Reading side-chain swaps in a nanobody against a Bacteroides winged helix-turn-helix regulator

The starting design is a nanobody of 122 residues that sets all three of its binding loops against a winged helix-turn-helix transcriptional regulator from Bacteroides. The target sequence may be just one domain of that protein. All structures and binding effects here come from computation, and none is an experimental finding.

Target sequence: MFTVIFKRGISIKNDTVNDTVNSKEQEVLNIIKQYPGLNSSKIAGLIGKSVPTAKRYLNSLVKLGLIEFRGAQKTGGYYLV

Starting nanobody: QVQLQESGGGLVQPGGSLRLSCSASGSGFIFARMGWYRQALGKQRELVANIYRLGITNYIDSVKGRFTISRDNAKNMVYLQMNSLKPEDTAVYFCNALAFEYGSDSPPEDYWGQGTQVTVSS

Structure prediction before any mutation:
Amino acid sequence: MFTVIFKRGISIKNDTVNDTVNSKEQEVLNIIKQYPGLNSSKIAGLIGKSVPTAKRYLNSLVKLGLIEFRGAQKTGGYYLV
Amino acid sequence: QVQLQESGGGLVQPGGSLRLSCSASGSGFIFARMGWYRQALGKQRELVANIYRLGITNYIDSVKGRFTISRDNAKNMVYLQMNSLKPEDTAVYFCNALAFEYGSDSPPEDYWGQGTQVTVSS
């Protein structure tokens, strides 16, 4: 599955290495792929991190253009772009 | 709604082993973290071990090397293998889960089982 957007230097055949996305951010991407529409609190619970830590990963992925938040703050969630 | 059901408690001699199991049910729920707490008579409930859906584990120091937590995400089961049991491990063991309903705007909440007694006595 190639829903993770190709970046310079990323190899898709061995998806365990992504020079623009660290291993924690890759876990968050995988969660969003499996469960579109989760908010930051639910993602934090799945990865075993605090909400602020999860938001930091999410913000990084948003800045990279890999995910986006959709909907109202209370009822919305994260989706792959 | 969510239901947690423990099994595997009992009476065992010091040095013995027990395996606790907990089945979590709840249509549409995702169980983000599952684990075990224990409460000895006259004491506060304390964490024993927990495990996140992605496999990250935590243990209190007094059980490290003796207890092993694992989970089966397909069956929504969590297990506690308790080896080298000591009298001080005697307690009611409660299954716990942090869970949320997929598609709901409700936050994750903690759910608890009824508890299963573990008694380590000669």
């Amino acid at each position: 599955m190639f829903t993770v957007i190709f970046k310079r230097g990323i190899s898709i055949k061995n998806d365990t290495v992504n020079d623009t996305v660290n291993s924690k951010e890759q876990e968050v991407l995988n969660i969003i792929k499996q469960y579109p529409g989760l908010n930051s609190s639910k993602i934090a619970g799945l990865i075993g991190k605090s909400v602020p830590t999860a938001k930091r990963y999410l913000n990084s992925l948003v800045k990279l253009g890999l995910i986006e938040f959709r909907g109202a703050q209370k009822t919305g969630g994260y989706y792959l772009v | 709604q969510v239901q947690l059901q423990e099994s595997g408690g009992g009476l065992v001699q010091p040095g013995g082993s027990l395996r606790l199991s907990c089945s979590a049910s709840g249509s549409g729920f995702i169980f983000a973290r599952m684990g075990w707490y224990r409460q000895a008579l006259g004491k506060q409930r304390e964490l024993v071990a927990n495990i996140y859906r992605l496999g990250i584990t935590n243990y209190i120091d007094s059980v490290k090397g003796r207890f092993t937590i694992s989970r089966d995400n397909a069956k929504n089961m969590v297990y506690l293998q308790m080896n080298s049991l000591k009298p001080e491990d005697t307690a009611v063991y409660f299954c716990n889960a942090l869970a949320f309903e997929y598609g709901s705007d409700s936050p994750p909440e903690d759910y608890w089982g009824q508890g299963t007694q573990v008694t380590v006595s000669s």

Residues are numbered sequentially along each chain, without an antibody numbering scheme. In the binder's CDR1, Ile30 rests on the target's Tyr35, and Ala32 on its Gly45 and Leu46. In CDR2, Tyr52 lies against target Gly48, Arg53 hydrogen-bonds to Tyr35 and leans on Leu46, and Leu54 meets Glu27, Ile31 and Ile47, all in helices.

In CDR3, Phe100 covers the target's Leu38, Lys42 and Leu46, while Tyr102 lies on Tyr35 and Leu38 and hydrogen-bonds to the backbone of Pro36. The binder's Ser104 and Ser106 make backbone hydrogen bonds with target Lys42, Pro108 sits against that same lysine, and Asp105 touches Thr75. Each variant is compared with the template, meaning the best design so far.

Is swapping the binder's tyrosine 52 to glutamine a neutral change as far as binding goes? Yes, it is predicted to be neutral, and the template stays. Glutamine lies against the target's Gly48 as tyrosine does, although binder Arg53 slips off Leu46. Glycine has no side chain to fit around, so this contact may not need a ring.

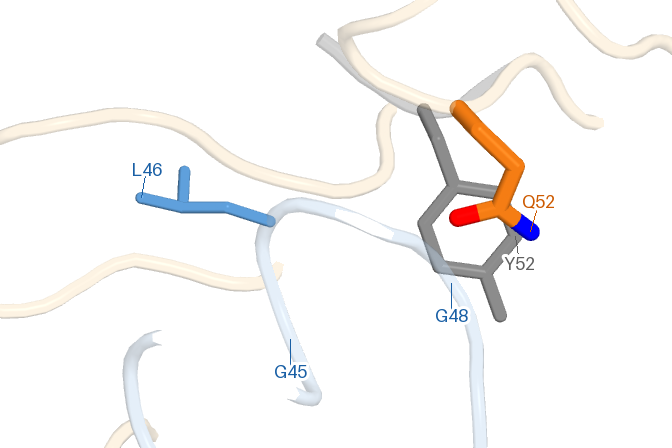
Tyrosine 52 to glutamine near Gly45, Leu46 and Gly48, with the old side chain in gray, the new one in orange and target residues in blue. These views use one predicted model apiece and draw its polar contacts as dashes; the discussion ignores those that don't recur across predictions.

Imagine a variant that differs from the template only by isoleucine 56 to phenylalanine, in CDR2. How would its affinity compare? Predicted affinity is roughly unchanged, so the swap is set aside. Isoleucine only grazes the target's Ile47, whereas the longer ring settles against both Ile47 and Glu27. Added contact at the edge of an interface does not necessarily bring a gain.

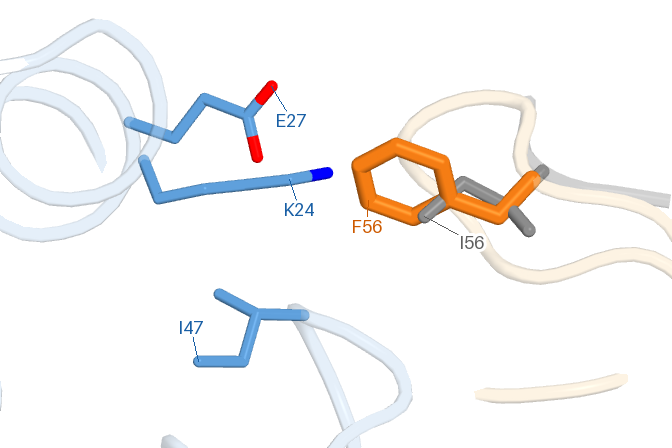
Isoleucine 56 to phenylalanine, with the target's Lys24, Glu27 and Ile47.

How is the favorability of binding affected by swapping arginine 53 to phenylalanine? It goes up in the prediction, and this variant becomes the template. The hydrogen bond to the target's Tyr35 is gone, but the ring lies against Ile31, Tyr35 and Leu46, while binder Phe100 loses touch with Leu46. These target side chains form a largely nonpolar patch, which probably suits an aromatic ring better than a flexible, charged arginine.

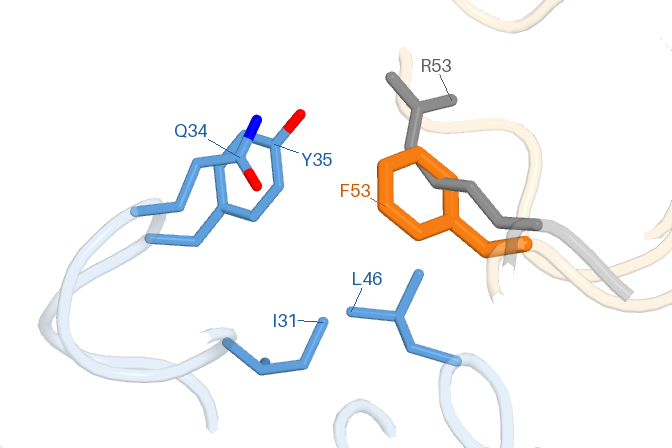
Arginine 53 to phenylalanine, with the target's Ile31, Gln34, Tyr35 and Leu46.

Would isoleucine 56 to threonine be worth keeping for binding purposes? Not especially, since modelled binding barely changes, and isoleucine stays. In this template it brushes the target's Ile47, Gly48 and Lys49. Threonine brushes only Ile47, and binder Phe100 regains Leu46. With both a larger ring and a smaller polar group tolerated, position 56 appears to contribute little.

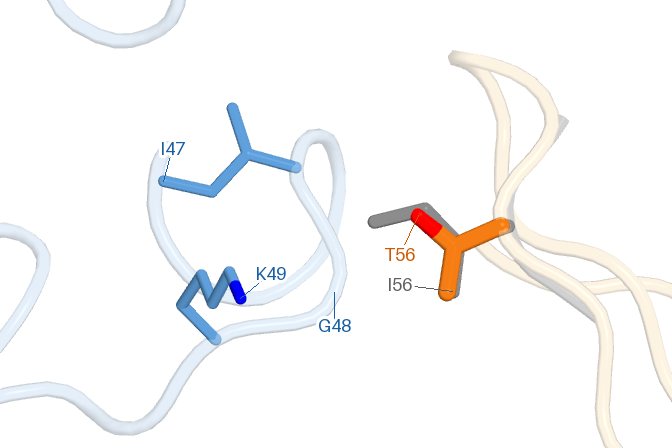
Isoleucine 56 to threonine, with the target's Ile47, Gly48 and Lys49.

With proline 108 swapped to methionine, is binding tightened or loosened? Tightened, according to the prediction, and Met108 joins Phe53 in the template. Proline touches only the target's Lys42, while methionine extends along the helix to Gly45 as well. Binder Phe100 also returns to Leu46. A flexible nonpolar chain plausibly fits the lysine's hydrocarbon stem and the open space over the glycine, though releasing proline's constraint on the loop could also matter.

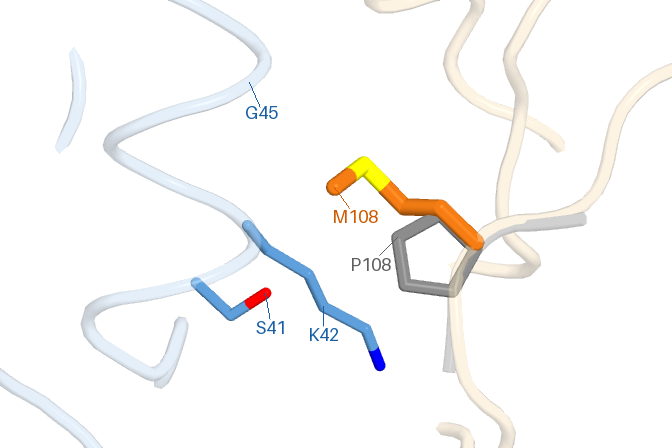
Proline 108 to methionine, with the target's Ser41, Lys42 and Gly45.

Is phenylalanine 53 to tyrosine a neutral swap? Yes, the computed binding is about the same, and phenylalanine remains. In the current template it rests on the target's Tyr35 and Leu46. Tyrosine lies on Ile31 and Leu46 and forms hydrogen bonds to Gln34 and Tyr35. Those bonds may do little more than repay the cost of taking the polar groups out of water.

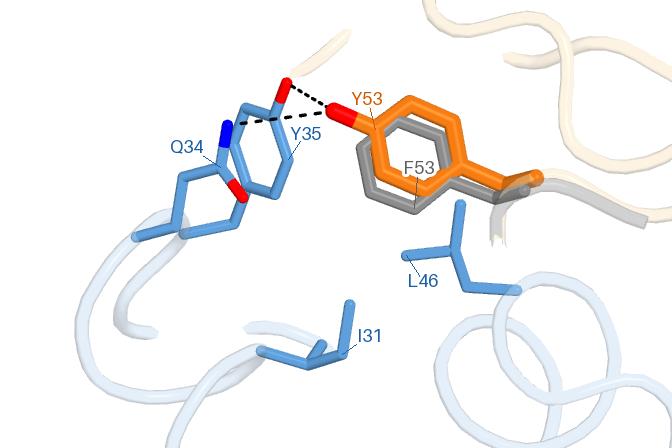
Phenylalanine 53 to tyrosine, with the target's Ile31, Gln34, Tyr35 and Leu46.

Suppose the only difference from the template is leucine 54 to alanine. How would affinity compare? It is predicted to be higher, and the swap is carried forward. Alanine gives up the target's Glu27 and Ile31 but keeps Ile47, and the backbones of both Ala54 and Phe53 now hydrogen-bond to the backbone of target Leu46. Elsewhere, binder Ala32 leaves Gly45 and Asp105 eases away from Thr75. The likely explanation is that leucine's bulk holds CDR2 off the helix, and trimming it lets the main chains meet.

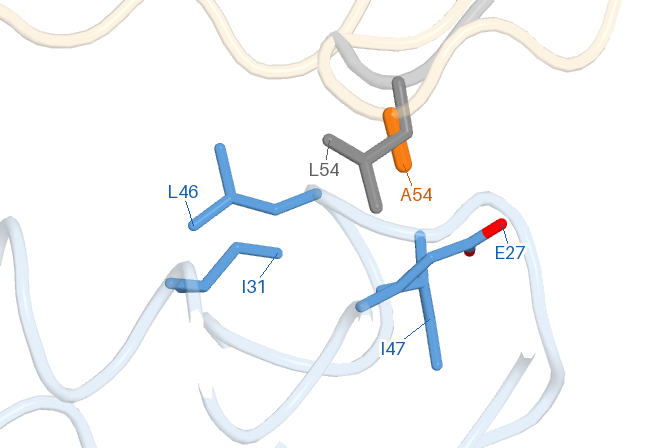
Leucine 54 to alanine, with the target's Glu27, Ile31, Leu46 and Ile47.

What does phenylalanine 53 to isoleucine do to the favorability of binding? It falls sharply in the prediction, so the template keeps its ring. Phenylalanine here spans the target's Ile31, Tyr35 and Leu46 and makes the backbone bond to Leu46. Isoleucine retains the side-chain contacts with Tyr35 and Leu46 but loses both Ile31 and that bond. Being nonpolar is apparently not enough: a shorter, branched side chain seems unable to fill the space that phenylalanine or tyrosine occupies.

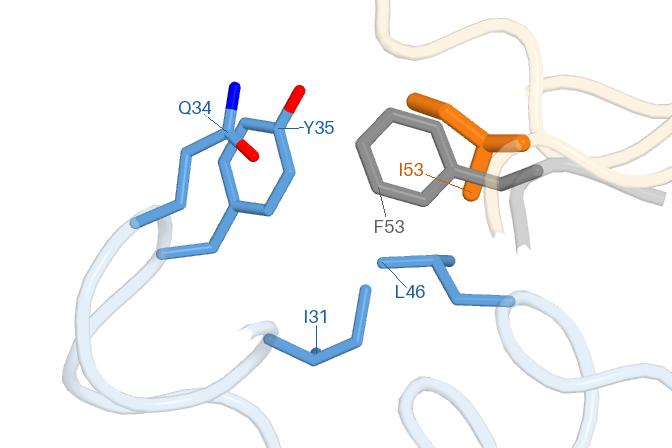
Phenylalanine 53 to isoleucine, with the target's Ile31, Gln34, Tyr35 and Leu46.

If tyrosine 102 to tryptophan were adopted, would it be worth keeping? Not particularly, as expected binding hardly moves, and the template is unchanged. Tyrosine lies on the target's Tyr35, Pro36 and Leu38. Tryptophan loses Leu38 but keeps the others, along with the hydrogen bond to the Pro36 backbone. Both residues combine a flat ring with a hydrogen-bond donor, which may be what this target loop needs.

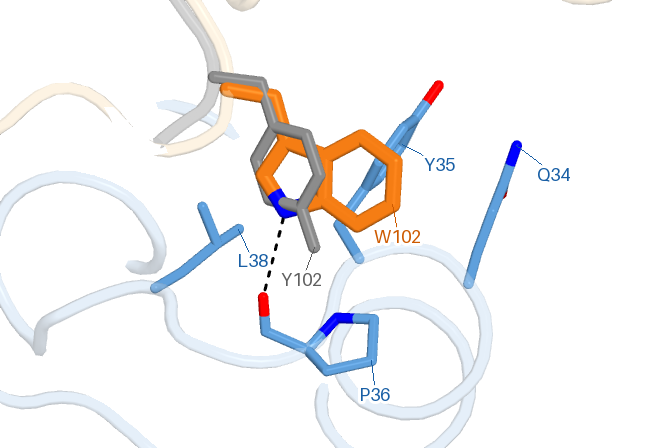
Tyrosine 102 to tryptophan, with the target's Gln34, Tyr35, Pro36 and Leu38.

Does tyrosine 52 to phenylalanine tighten or loosen binding? Seemingly neither, by the prediction, so tyrosine stays. The ring sits on the target's Gly48 with or without its hydroxyl. Together with the glutamine variant, this suggests a simple surface contact that several side chains can supply.

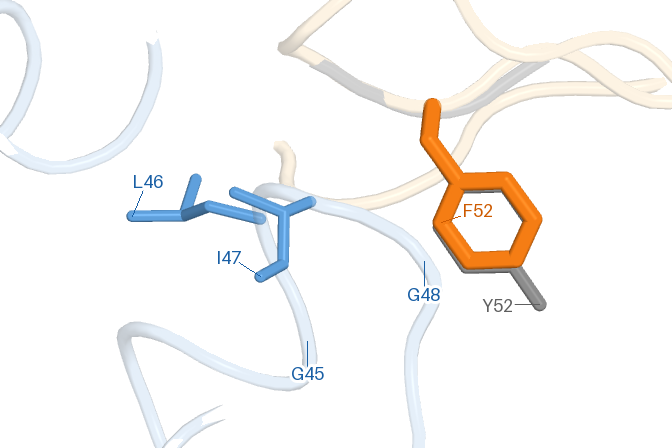
Tyrosine 52 to phenylalanine, with the target's Gly45, Leu46, Ile47 and Gly48.

Is tyrosine 102 to aspartate neutral for binding? No, it is predicted to be detrimental and is dropped. Aspartate just skims the target's Tyr35, losing Pro36, Leu38 and the hydrogen bond. It is short and charged, and it normally cannot donate a hydrogen bond to a backbone carbonyl. The loss could reflect the missing ring, the missing donor or the new charge, which this swap does not separate.

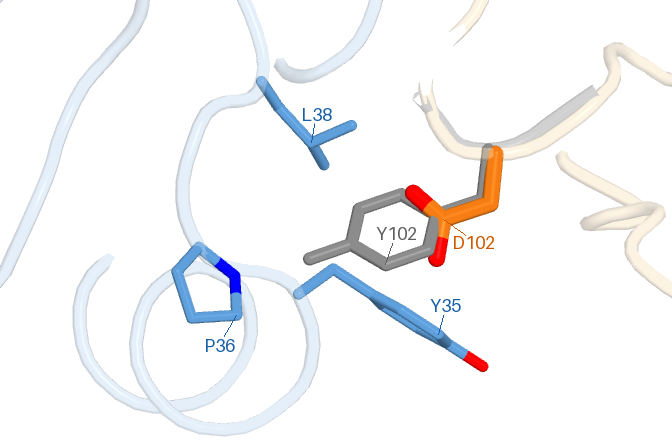
Tyrosine 102 to aspartate, with the target's Tyr35, Pro36 and Leu38.

Picture the template with just phenylalanine 100 changed to tyrosine. How would its affinity compare? The modelled affinity is lower, and phenylalanine is retained. Either ring lies against the target's Leu38 and Lys42, and in the variant binder Ile30 even picks up Leu46, so the contacts do not explain the decline. One possibility is that the hydroxyl is partly buried without a good partner.

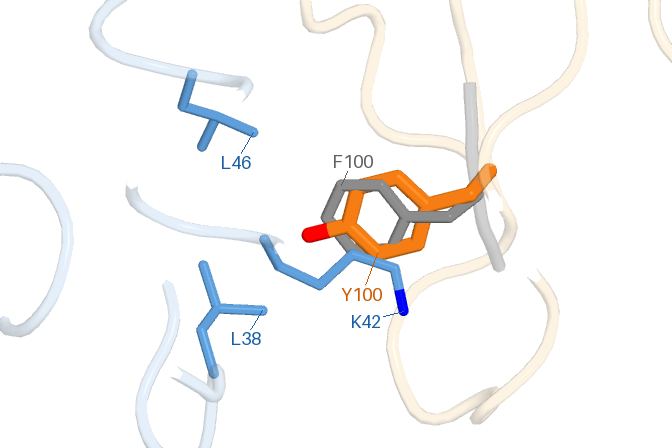
Phenylalanine 100 to tyrosine, with the target's Leu38, Lys42 and Leu46.

How does serine 104 to glutamine affect the favorability of binding? It is essentially unaffected in the prediction, and the template keeps serine. The backbone hydrogen bond with the target's Lys42 gives way to a glancing contact. That bond is probably exposed to water and worth little by itself.

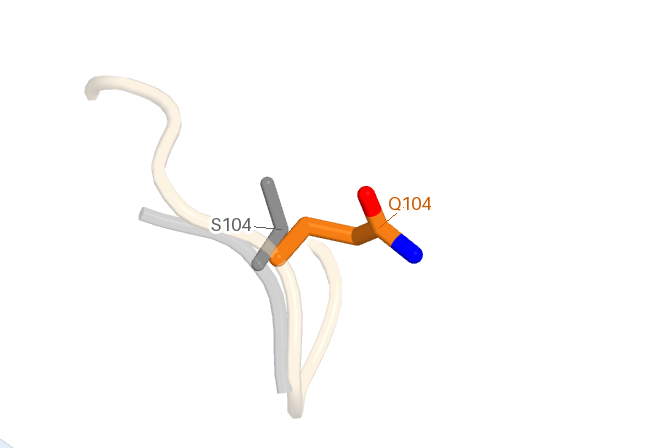
Serine 104 to glutamine, with no target residue near enough to be drawn.

Would methionine 108 to phenylalanine be worth adopting? Not especially, because computed binding stays about level, and methionine remains. The ring covers the target's Lys42 and Gly45 just as methionine does, while binder Ser104 loses its bond to Lys42. Reaching both residues with a nonpolar group seems to matter more than the group's exact shape.

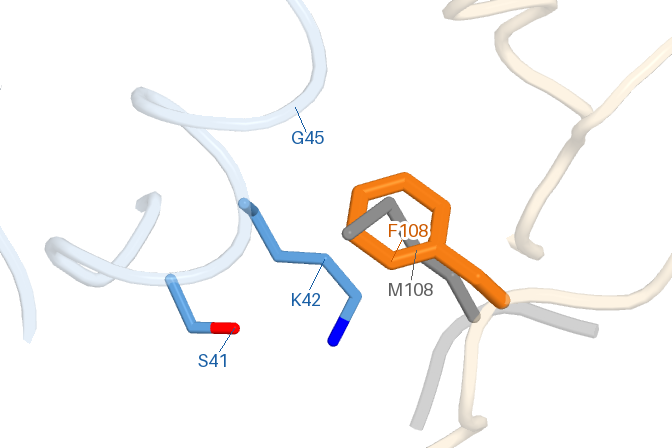
Methionine 108 to phenylalanine, with the target's Ser41, Lys42 and Gly45.

With isoleucine 30 swapped to tryptophan, is binding tightened or loosened? Greatly loosened, by the look of the prediction, and the swap is discarded. Isoleucine rests on the target's Tyr35, but the tryptophan variant cannot be placed reliably on the target, so its contacts are unknown. Binder Phe53 and Tyr102 also gather around Tyr35, and crowding by the large indole is a reasonable guess.

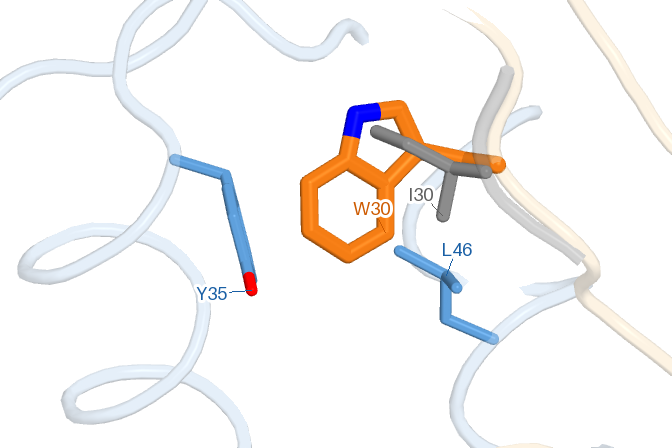
Isoleucine 30 to tryptophan in an uncertain placement, with the target's Tyr35 and Leu46.

Is aspartate 105 to serine a neutral change? Yes, it is predicted to make no real difference, and the template stands. Aspartate lightly touches the target's Lys42 and Thr75, and serine lightly touches Lys42 and Lys74. Despite the nearby lysines, the negative charge appears to add little.

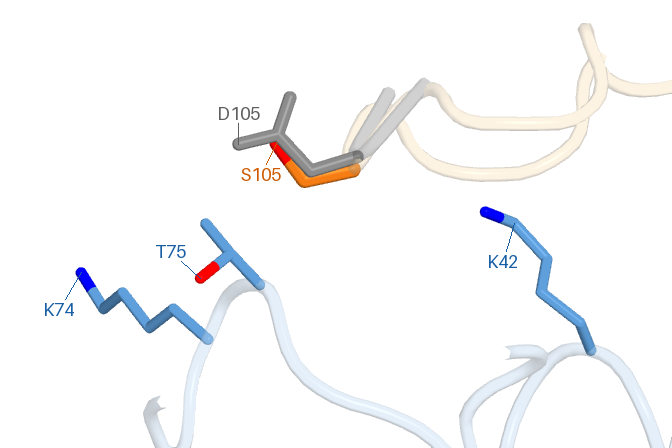
Aspartate 105 to serine, with the target's Lys42, Lys74 and Thr75.

The best design overall carries arginine 53 to phenylalanine, leucine 54 to alanine and proline 108 to methionine. It is predicted to bind far better than the starting nanobody, and its interface is modelled with confidence.

Final nanobody: QVQLQESGGGLVQPGGSLRLSCSASGSGFIFARMGWYRQALGKQRELVANIYFAGITNYIDSVKGRFTISRDNAKNMVYLQMNSLKPEDTAVYFCNALAFEYGSDSPMEDYWGQGTQVTVSS

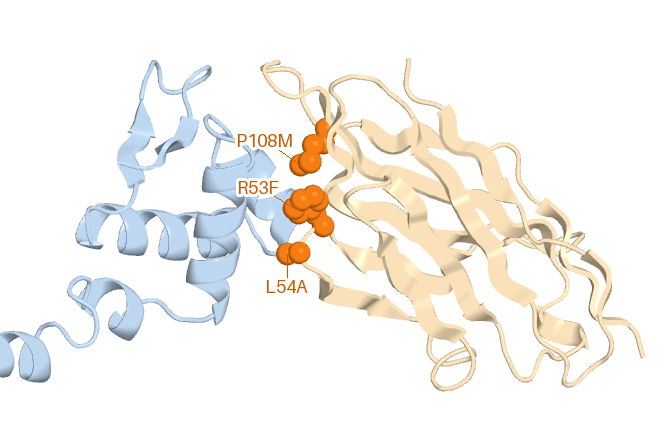
The whole final complex, with the target in pale blue, the binder in pale orange and the side chains that differ from the start as orange spheres.

Against this target, the predictions favor a binder that covers the nonpolar surface around Ile31, Tyr35, Leu38 and Leu46 and brings its own backbone up to that of Leu46. In CDR2, that means an aromatic ring at position 53, either phenylalanine or tyrosine, beside a small residue such as alanine at 54. In CDR3, they favor phenylalanine at 100, a ring with a hydrogen-bond donor at 102 to meet target Pro36, and methionine or phenylalanine at 108 to span target Lys42 and Gly45. In CDR1, isoleucine at 30 is best left against target Tyr35.

Binder positions 52, 56, 104 and 105 tolerate the swaps tried but show no predicted gain from them. The predictions argue against arginine and especially isoleucine at 53, leucine's bulk at 54, proline at 108, an added hydroxyl at 100, aspartate at 102 and tryptophan at 30.